Side-chain substitutions in a minibinder against a restriction-modification protein

The target was a bacterial type I restriction-modification system subunit M N-terminal domain-containing protein.

Target sequence: MSSLSREVQRNRLHRTIWEVANELRGAVDGWDFKSYVLGMLFYRFISENLASFIEKNESEDFSYANLTDEQAEPIRDMMVDEKGFFILPSQLFENVRARAPQDENLNETLEKVFQSIEGSSVGHASEDDLKGLFNELDVNSPRLGNTVECRNEKLRRLTQLAT

Starting minibinder: MIIKKKKNKEEELLEILLMFLLKKFFKDEEVFEFVFEVFKNSKPSKESKMLKLAYKLMDEDEKKELKELLQ

In silico complex, binder last:
């Protein structure tokens, strides 16, 4: 029962990675391909790291991802001082991934997320560390596709990497 | 970008970061080997800021894993 579900999920993940690799290799050179995967997994990493930091001394029922952005805003400056950056709940990888299948403008969503993360450090000690952090992850690149929808389909697949 | 040459230290560290993230999120060895095969001939990234921030964010177990990849 559980082991069957895990095997099905693993096979689905293998298929997703294979499809992304094949589509991107045909559309972009190896430089862009590595950068898209690295950037997306990095975005996931810092999202989960920030959420875990906020949650570490809270009750098990508390979830940063379930706050509204207005509820999160008061801790922004403290988090930038502590972690070097800030991500609003609506912009966490988990929440962007969850809405990606229905986001007709995923490229714009991700662009705003990356700009927001980079911009969160302006005026703080970490400003130079964050400037240009996502430069090689160009979500609007024609190399992803000739139409907005074609590019967004590839971006959706990238958000679905790994469970 | 010019002539293919020896990787500099920064490029090596970025490949280590990529391997770390792949291992972190692709825990199944078969999935890891498949993803590694796809990336093994890719050119280095110039995303050293990602490594710097990622390392700052790592806990002690994650830093230990990263150091093992440096071996």
């Amino acid at each position: 029962m559980s082991s069957l579900s895990r095997e099905v999920q693993r096979n689905r993940l293998h298929r997703t990675i294979w499809e992304v690799a094949n589509e991107l290799r045909g559309a972009v050179d190896g430089w862009d391909f590595k950068s898209y995967v690295l950037g997306m997994l990095f975005y996931r990493f810092i999202s989960e790291n920030l959420a875990s930091f906020i949650e570490k001394n809270e009750s098990e029922d508390f979830s940063y991802a379930n706050l509204t952005d207005e509820q999160a805003e008061p801790i922004r400056d403290m988090m930038v001082d502590e972690k070097g950056f800030f991500i609003l709940p609506s912009q966490l990888f988990e929440n962007v991934r969850a809405r990606a299948p229905q986001d007709e403008n995923l490229n714009e969503t991700l662009e705003k997320v990356f700009q927001s993360i980079e911009g969160s450090s302006v005026g703080h000690a970490s400003e130079d560390d964050l400037k240009g952090l996502f430069n090689e992850l160009d979500v609007n690149s024609p190399r992803l596709g000739n139409t907005v929808e074609c590019r967004n389909e590839k971006l959706r697949r990238l958000t679905q990497l790994a469970t | 970008m010019i002539i293919k040459k020896k990787k500099n230290k920064e490029e090596e560290l970025l490949e280590i970061l990529l391997m770390f993230l792949l291992k972190k999120f692709f825990k199944d060895e078969e999935v890891f080997e498949f993803v590694f095969e796809v990336f093994k001939n890719s050119k280095p990234s110039k995303e050293s800021k990602m490594l710097k921030l990622a390392y700052k964010l790592m806990d002690e177990d994650e830093k230990k894993e990263l150091k093992e990849l440096l071996q």

All structures were generated by a model, and all effects on binding were predicted from them rather than measured.

1. The variant carrying E47R and L53V ranked level with the starting design, which remained the incumbent. In a binder loop, E47 had lain against the like-charged target E136, whereas arginine found no steady partner. In helix 3, valine kept the leucine's contacts with target F42 and F85 and added L130. The pose shifted, and gains and losses in packing may have cancelled.

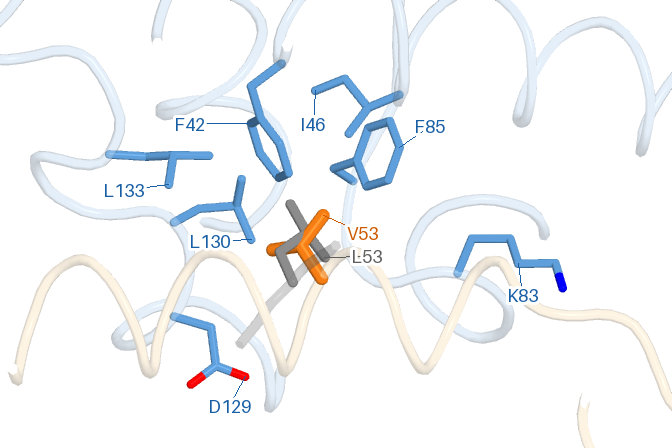
L53V near target F42, F85 and L130, with the old side chain gray, the new one orange and target residues blue. Throughout, dashed lines are the polar contacts of just the one model drawn; some don't hold up in repeat predictions, and the text doesn't count them.

2. E30K, in helix 2, outperformed the incumbent in silico and replaced it. The glutamate's salt bridge to target R10 gave way to a glancing contact with H14, which hardly explains the gain. New packing of binder V38 and S45 against target W18 and W31, respectively, may have contributed.

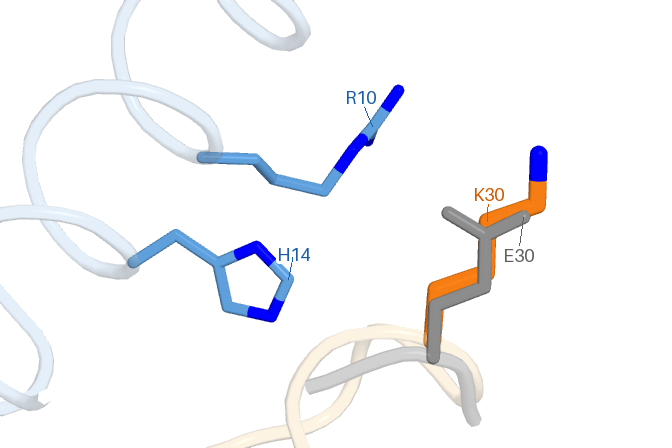
E30K beside target R10 and H14.

3. With L21A, in helix 1, the modelled interaction got weaker. Leucine had rested against target L41, F42 and F45, but alanine reached only L41. The pose moved, and binder D28 lost its salt bridge to target R10. A methyl group was probably too small to fill this hydrophobic patch.

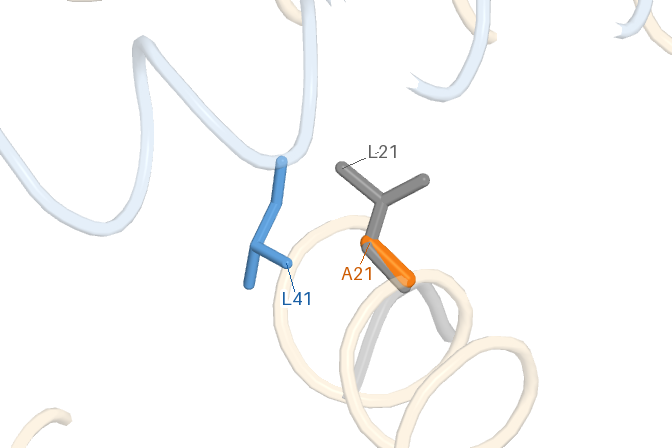
L21A beside target L41, with the old binder laid onto the new pose.

4. V38K and F39V together left the ranking essentially unchanged and were not kept. In helix 2, lysine gave up the valine's packing on target W18 and F33 and sat near the positively charged R25. The smaller side chain at binder position 39 retained target F33 but lost K34 and V37. These apparent losses did not account for the tie.

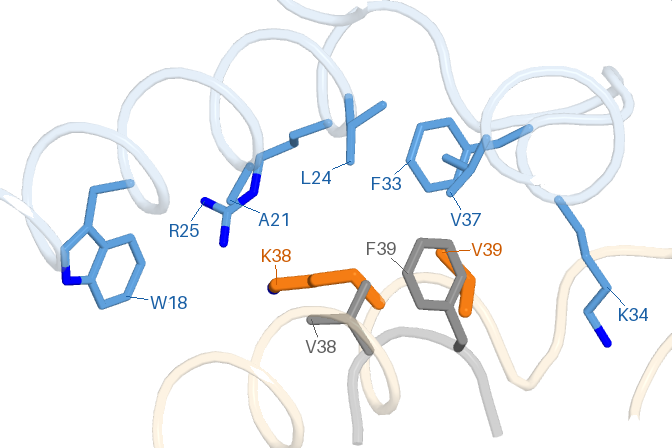
V38K and F39V among target W18, R25, F33, K34 and V37.

5. The calculation disfavored the pairing of L21I and V35K. Binder L21 had packed against target L41, F42 and F45, and V35, in helix 2, against target I17. The variant could not be placed reliably, so its contacts were unknown. Either a branched isoleucine fitting poorly or a charge meeting a nonpolar surface could have been responsible.

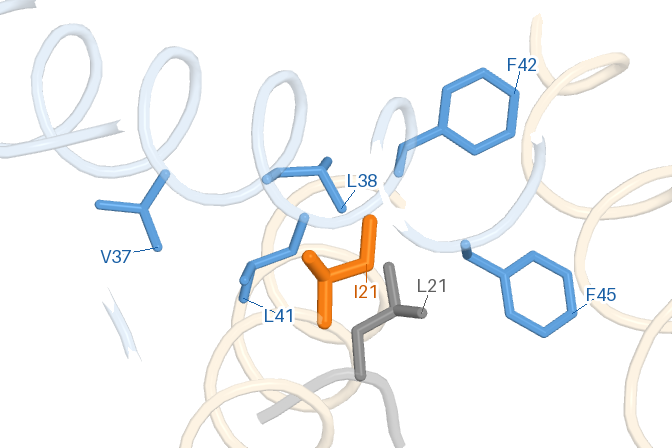
L21I near target L41, F42 and F45, with the variant laid onto the earlier design's pose.

6. Combining the reversion K30E with E62H made no appreciable difference to the ranking, and the incumbent kept K30. Glutamate restored the salt bridge to target R10, while histidine in helix 4 lost a faint contact with target F45. The tie cautioned against reading the earlier gain as a requirement for positive charge at position 30.

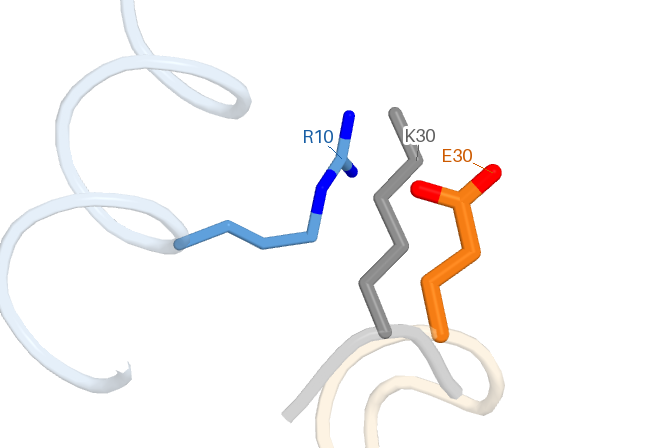
K30E beside target R10.

7. The variant with F26D and M58V, both in loops, ranked lower. Binder F26 had packed against target I17, L161 and A162, and M58 had grazed target F45; neither replacement held a steady contact. Exchanging an aromatic ring for a short carboxylate on a nonpolar surface was a plausible cause, although M58V may have shared the blame.

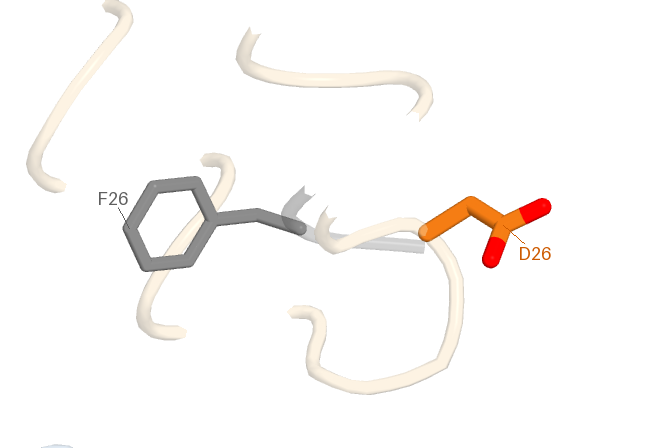
F26D, with the old binder laid onto the new pose and no target residue near enough to draw.

8. K9E was neither favored nor disfavored by the calculation, and the incumbent stood. Neither side chain at this helix 1 position engaged the target steadily, which probably explains why reversing the charge was tolerated.

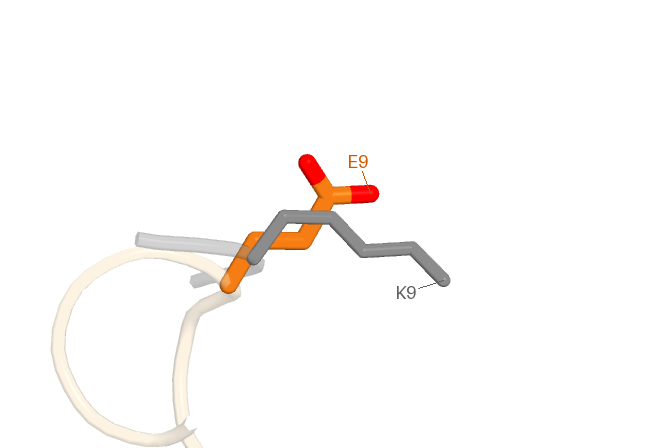
K9E, with no target residue close enough to be shown.

9. F34M with S45I strengthened the modelled interaction, and both were carried forward. In helix 2, methionine kept the phenylalanine's contact with target H14 but lost W18. In the following loop, serine had touched target W31, whereas isoleucine packed against K34 and L38; binder S42 and K43 also gained hydrogen bonds to target K34. A better seated loop may explain the gain, though neither substitution was tested alone.

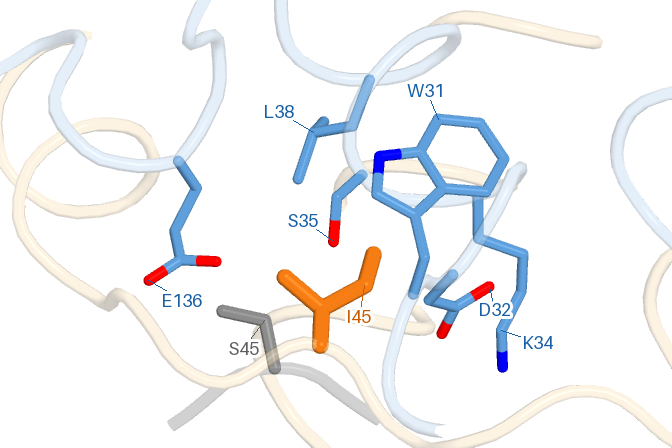
S45I near target W31, K34 and L38.

10. F39E and S42F jointly underperformed the new incumbent in silico. Glutamate kept target F33 and made a backbone hydrogen bond to K34, but lacked the ring's packing on K34 and V37. Phenylalanine at binder position 42 still touched target K34 but could not supply the serine's hydrogen bond. Binder I45 also lost its packing, suggesting that the loop had been unsettled.

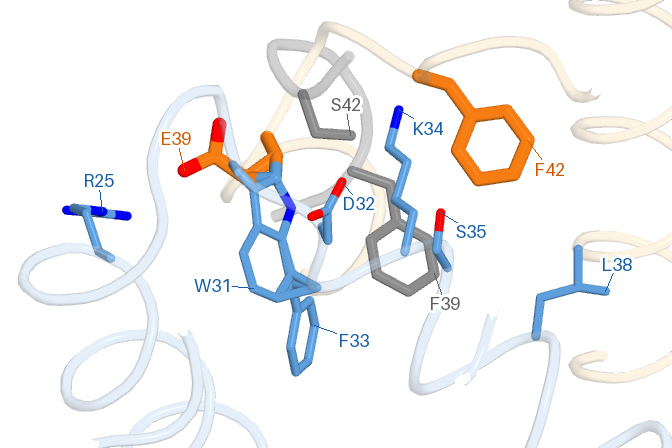
F39E and S42F near target W31, F33, K34 and L38.

11. On its own, M58R ranked below the incumbent. The loop methionine had only brushed target F45, and arginine made no lasting contact, so the local change explained little. The cost may have been indirect: in helix 1, binder E15 lost its salt bridge to target K34, and binder L17 and L18 lost packing on target L38 and K34, respectively.

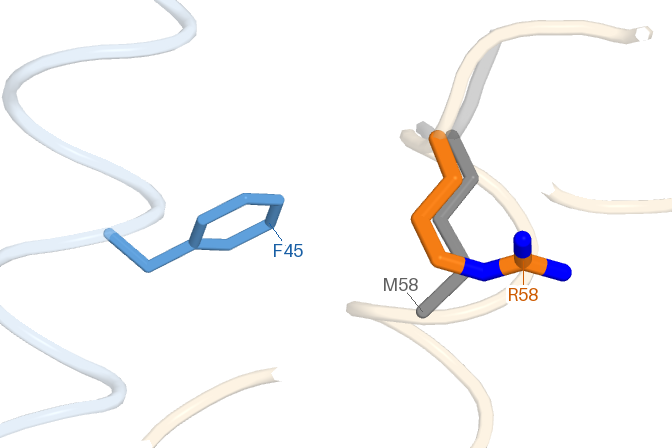
M58R beside target F45.

12. The modelled interaction weakened with F25V, in helix 1. Phenylalanine had spanned target L41, R44, F45 and E48. Valine kept L41 and R44 and picked up A162, but fell short of F45 and E48, and binder K24 also lost touch with target F45. The reach of the aromatic ring appeared to matter here.

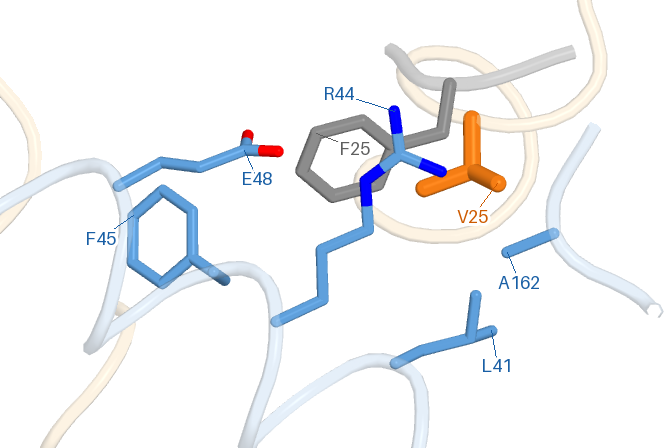
F25V among target L41, R44, F45, E48 and A162.

13. A variant bearing F39L and K56R roughly matched the incumbent's rank and did not displace it. Leucine reproduced the phenylalanine's contacts with target F33, K34 and V37, suggesting that this site did not need a ring. In helix 3, arginine traded a marginal contact with target D129 for a hydrogen bond to the backbone of target K83, while binder S42 and K43 lost theirs to target K34.

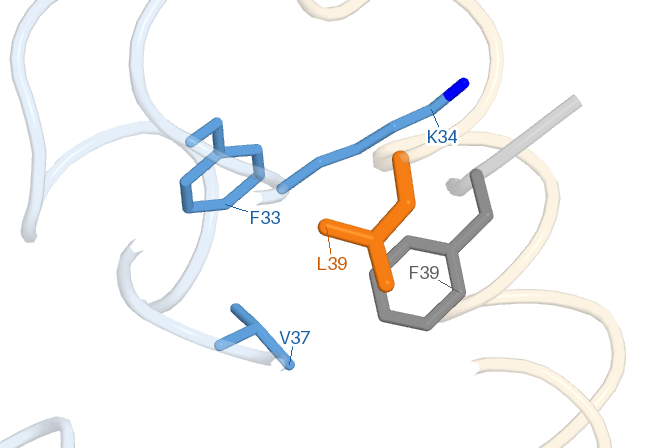
F39L beside target F33, K34 and V37.

14. E15R plus L57E was disfavored by the calculation. In helix 1, arginine replaced a salt bridge to target K34 with an encounter between like charges. In helix 3, glutamate formed a salt bridge to target K83 and still touched F45 and F85, but lost the leucine's packing on I46 and N49. Repulsion at the first site, a carboxylate among aromatic rings at the second, or both may have outweighed the new ion pair.

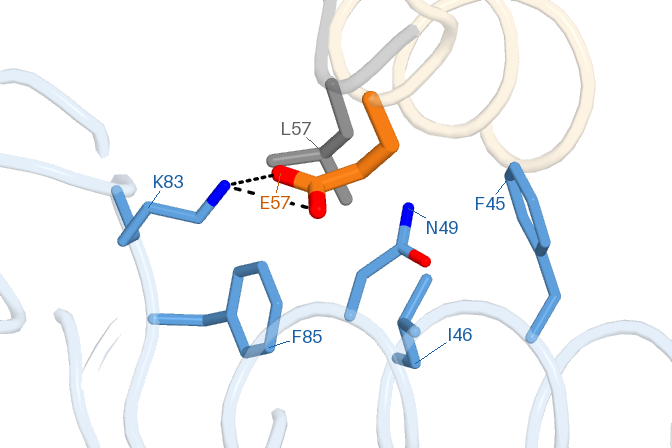
L57E among target F45, I46, N49, K83 and F85.

15. V38K, this time with E47N, ranked higher, and the variant became the incumbent. Valine had touched target A21 and F33; lysine lay along W18 and A21 and hydrogen-bonded to N22, despite the nearby R25. Asparagine removed a negative charge from the vicinity of target E136 and bonded to the backbone of target L133. Because variant 1 had also removed that charge, and variant 4 had included V38K, both without gain, the new hydrogen bonds offered a likelier explanation.

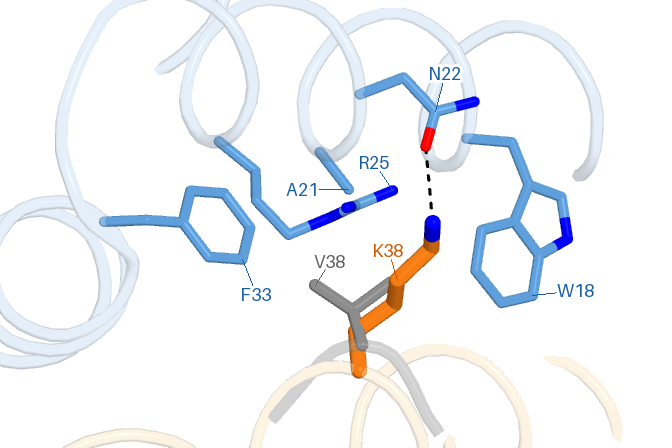
V38K among target W18, A21, N22, R25 and F33.

16. The calculation favored K43P with M50Q, and both were retained. Proline preserved the lysine's packing on target W31 and backbone hydrogen bond to target K34, and may have stiffened the loop. In helix 3, glutamine kept target F42 and gave up L38 and G39, instead packing against L133 and hydrogen-bonding to its backbone. The two contributions could not be separated.

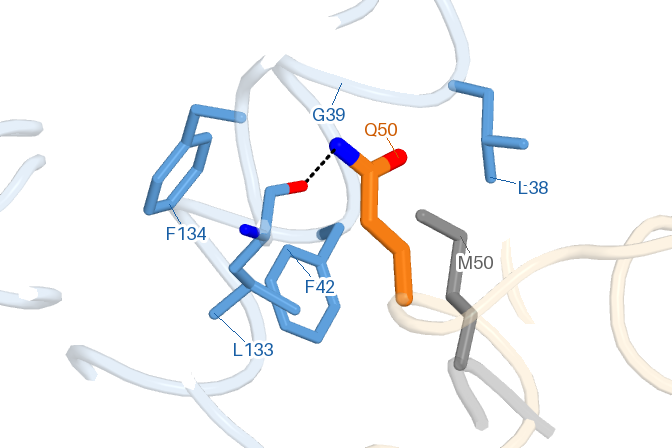
M50Q near target L38, G39, F42 and L133, with the old binder laid onto the new pose.

Variant 16 was the best design overall and ranked far above the start, with a confidently predicted interface. It carried E30K, F34M, V38K, K43P, S45I, E47N and M50Q.

Final sequence: MIIKKKKNKEEELLEILLMFLLKKFFKDEKVFEMVFEKFKNSPPIKNSKQLKLAYKLMDEDEKKELKELLQ

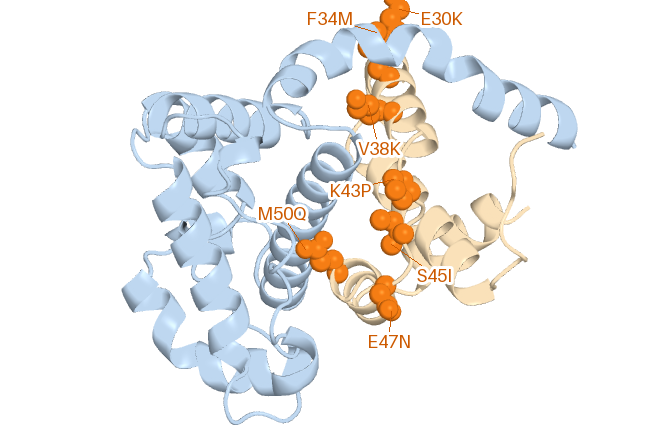
The final complex, with the target pale blue, the binder pale orange and side chains that differ from the start as orange spheres.

Against this target, the predictions favor substantial hydrophobic side chains on the surface around target L41, F42 and F45. The clearest cases are binder L21 and F25, where shortening either alone was disfavored. Paired substitutions give less direct support for nonpolar residues at binder positions 26, 35 and 57, and for E15 opposite target K34. Binder position 39 appears to accept phenylalanine, leucine or valine.

Around that core, the favored designs placed binder P43 and I45 against target W31 and K34, and used K38, N47 and Q50, polar side chains capable of hydrogen bonding, although each arrived with a second substitution. The predictions argue against trimming the helix 1 anchors, replacing binder M58, or introducing charge at binder positions 26, 35, 39 and 57, and they suggest that an added salt bridge does not by itself ensure a higher rank.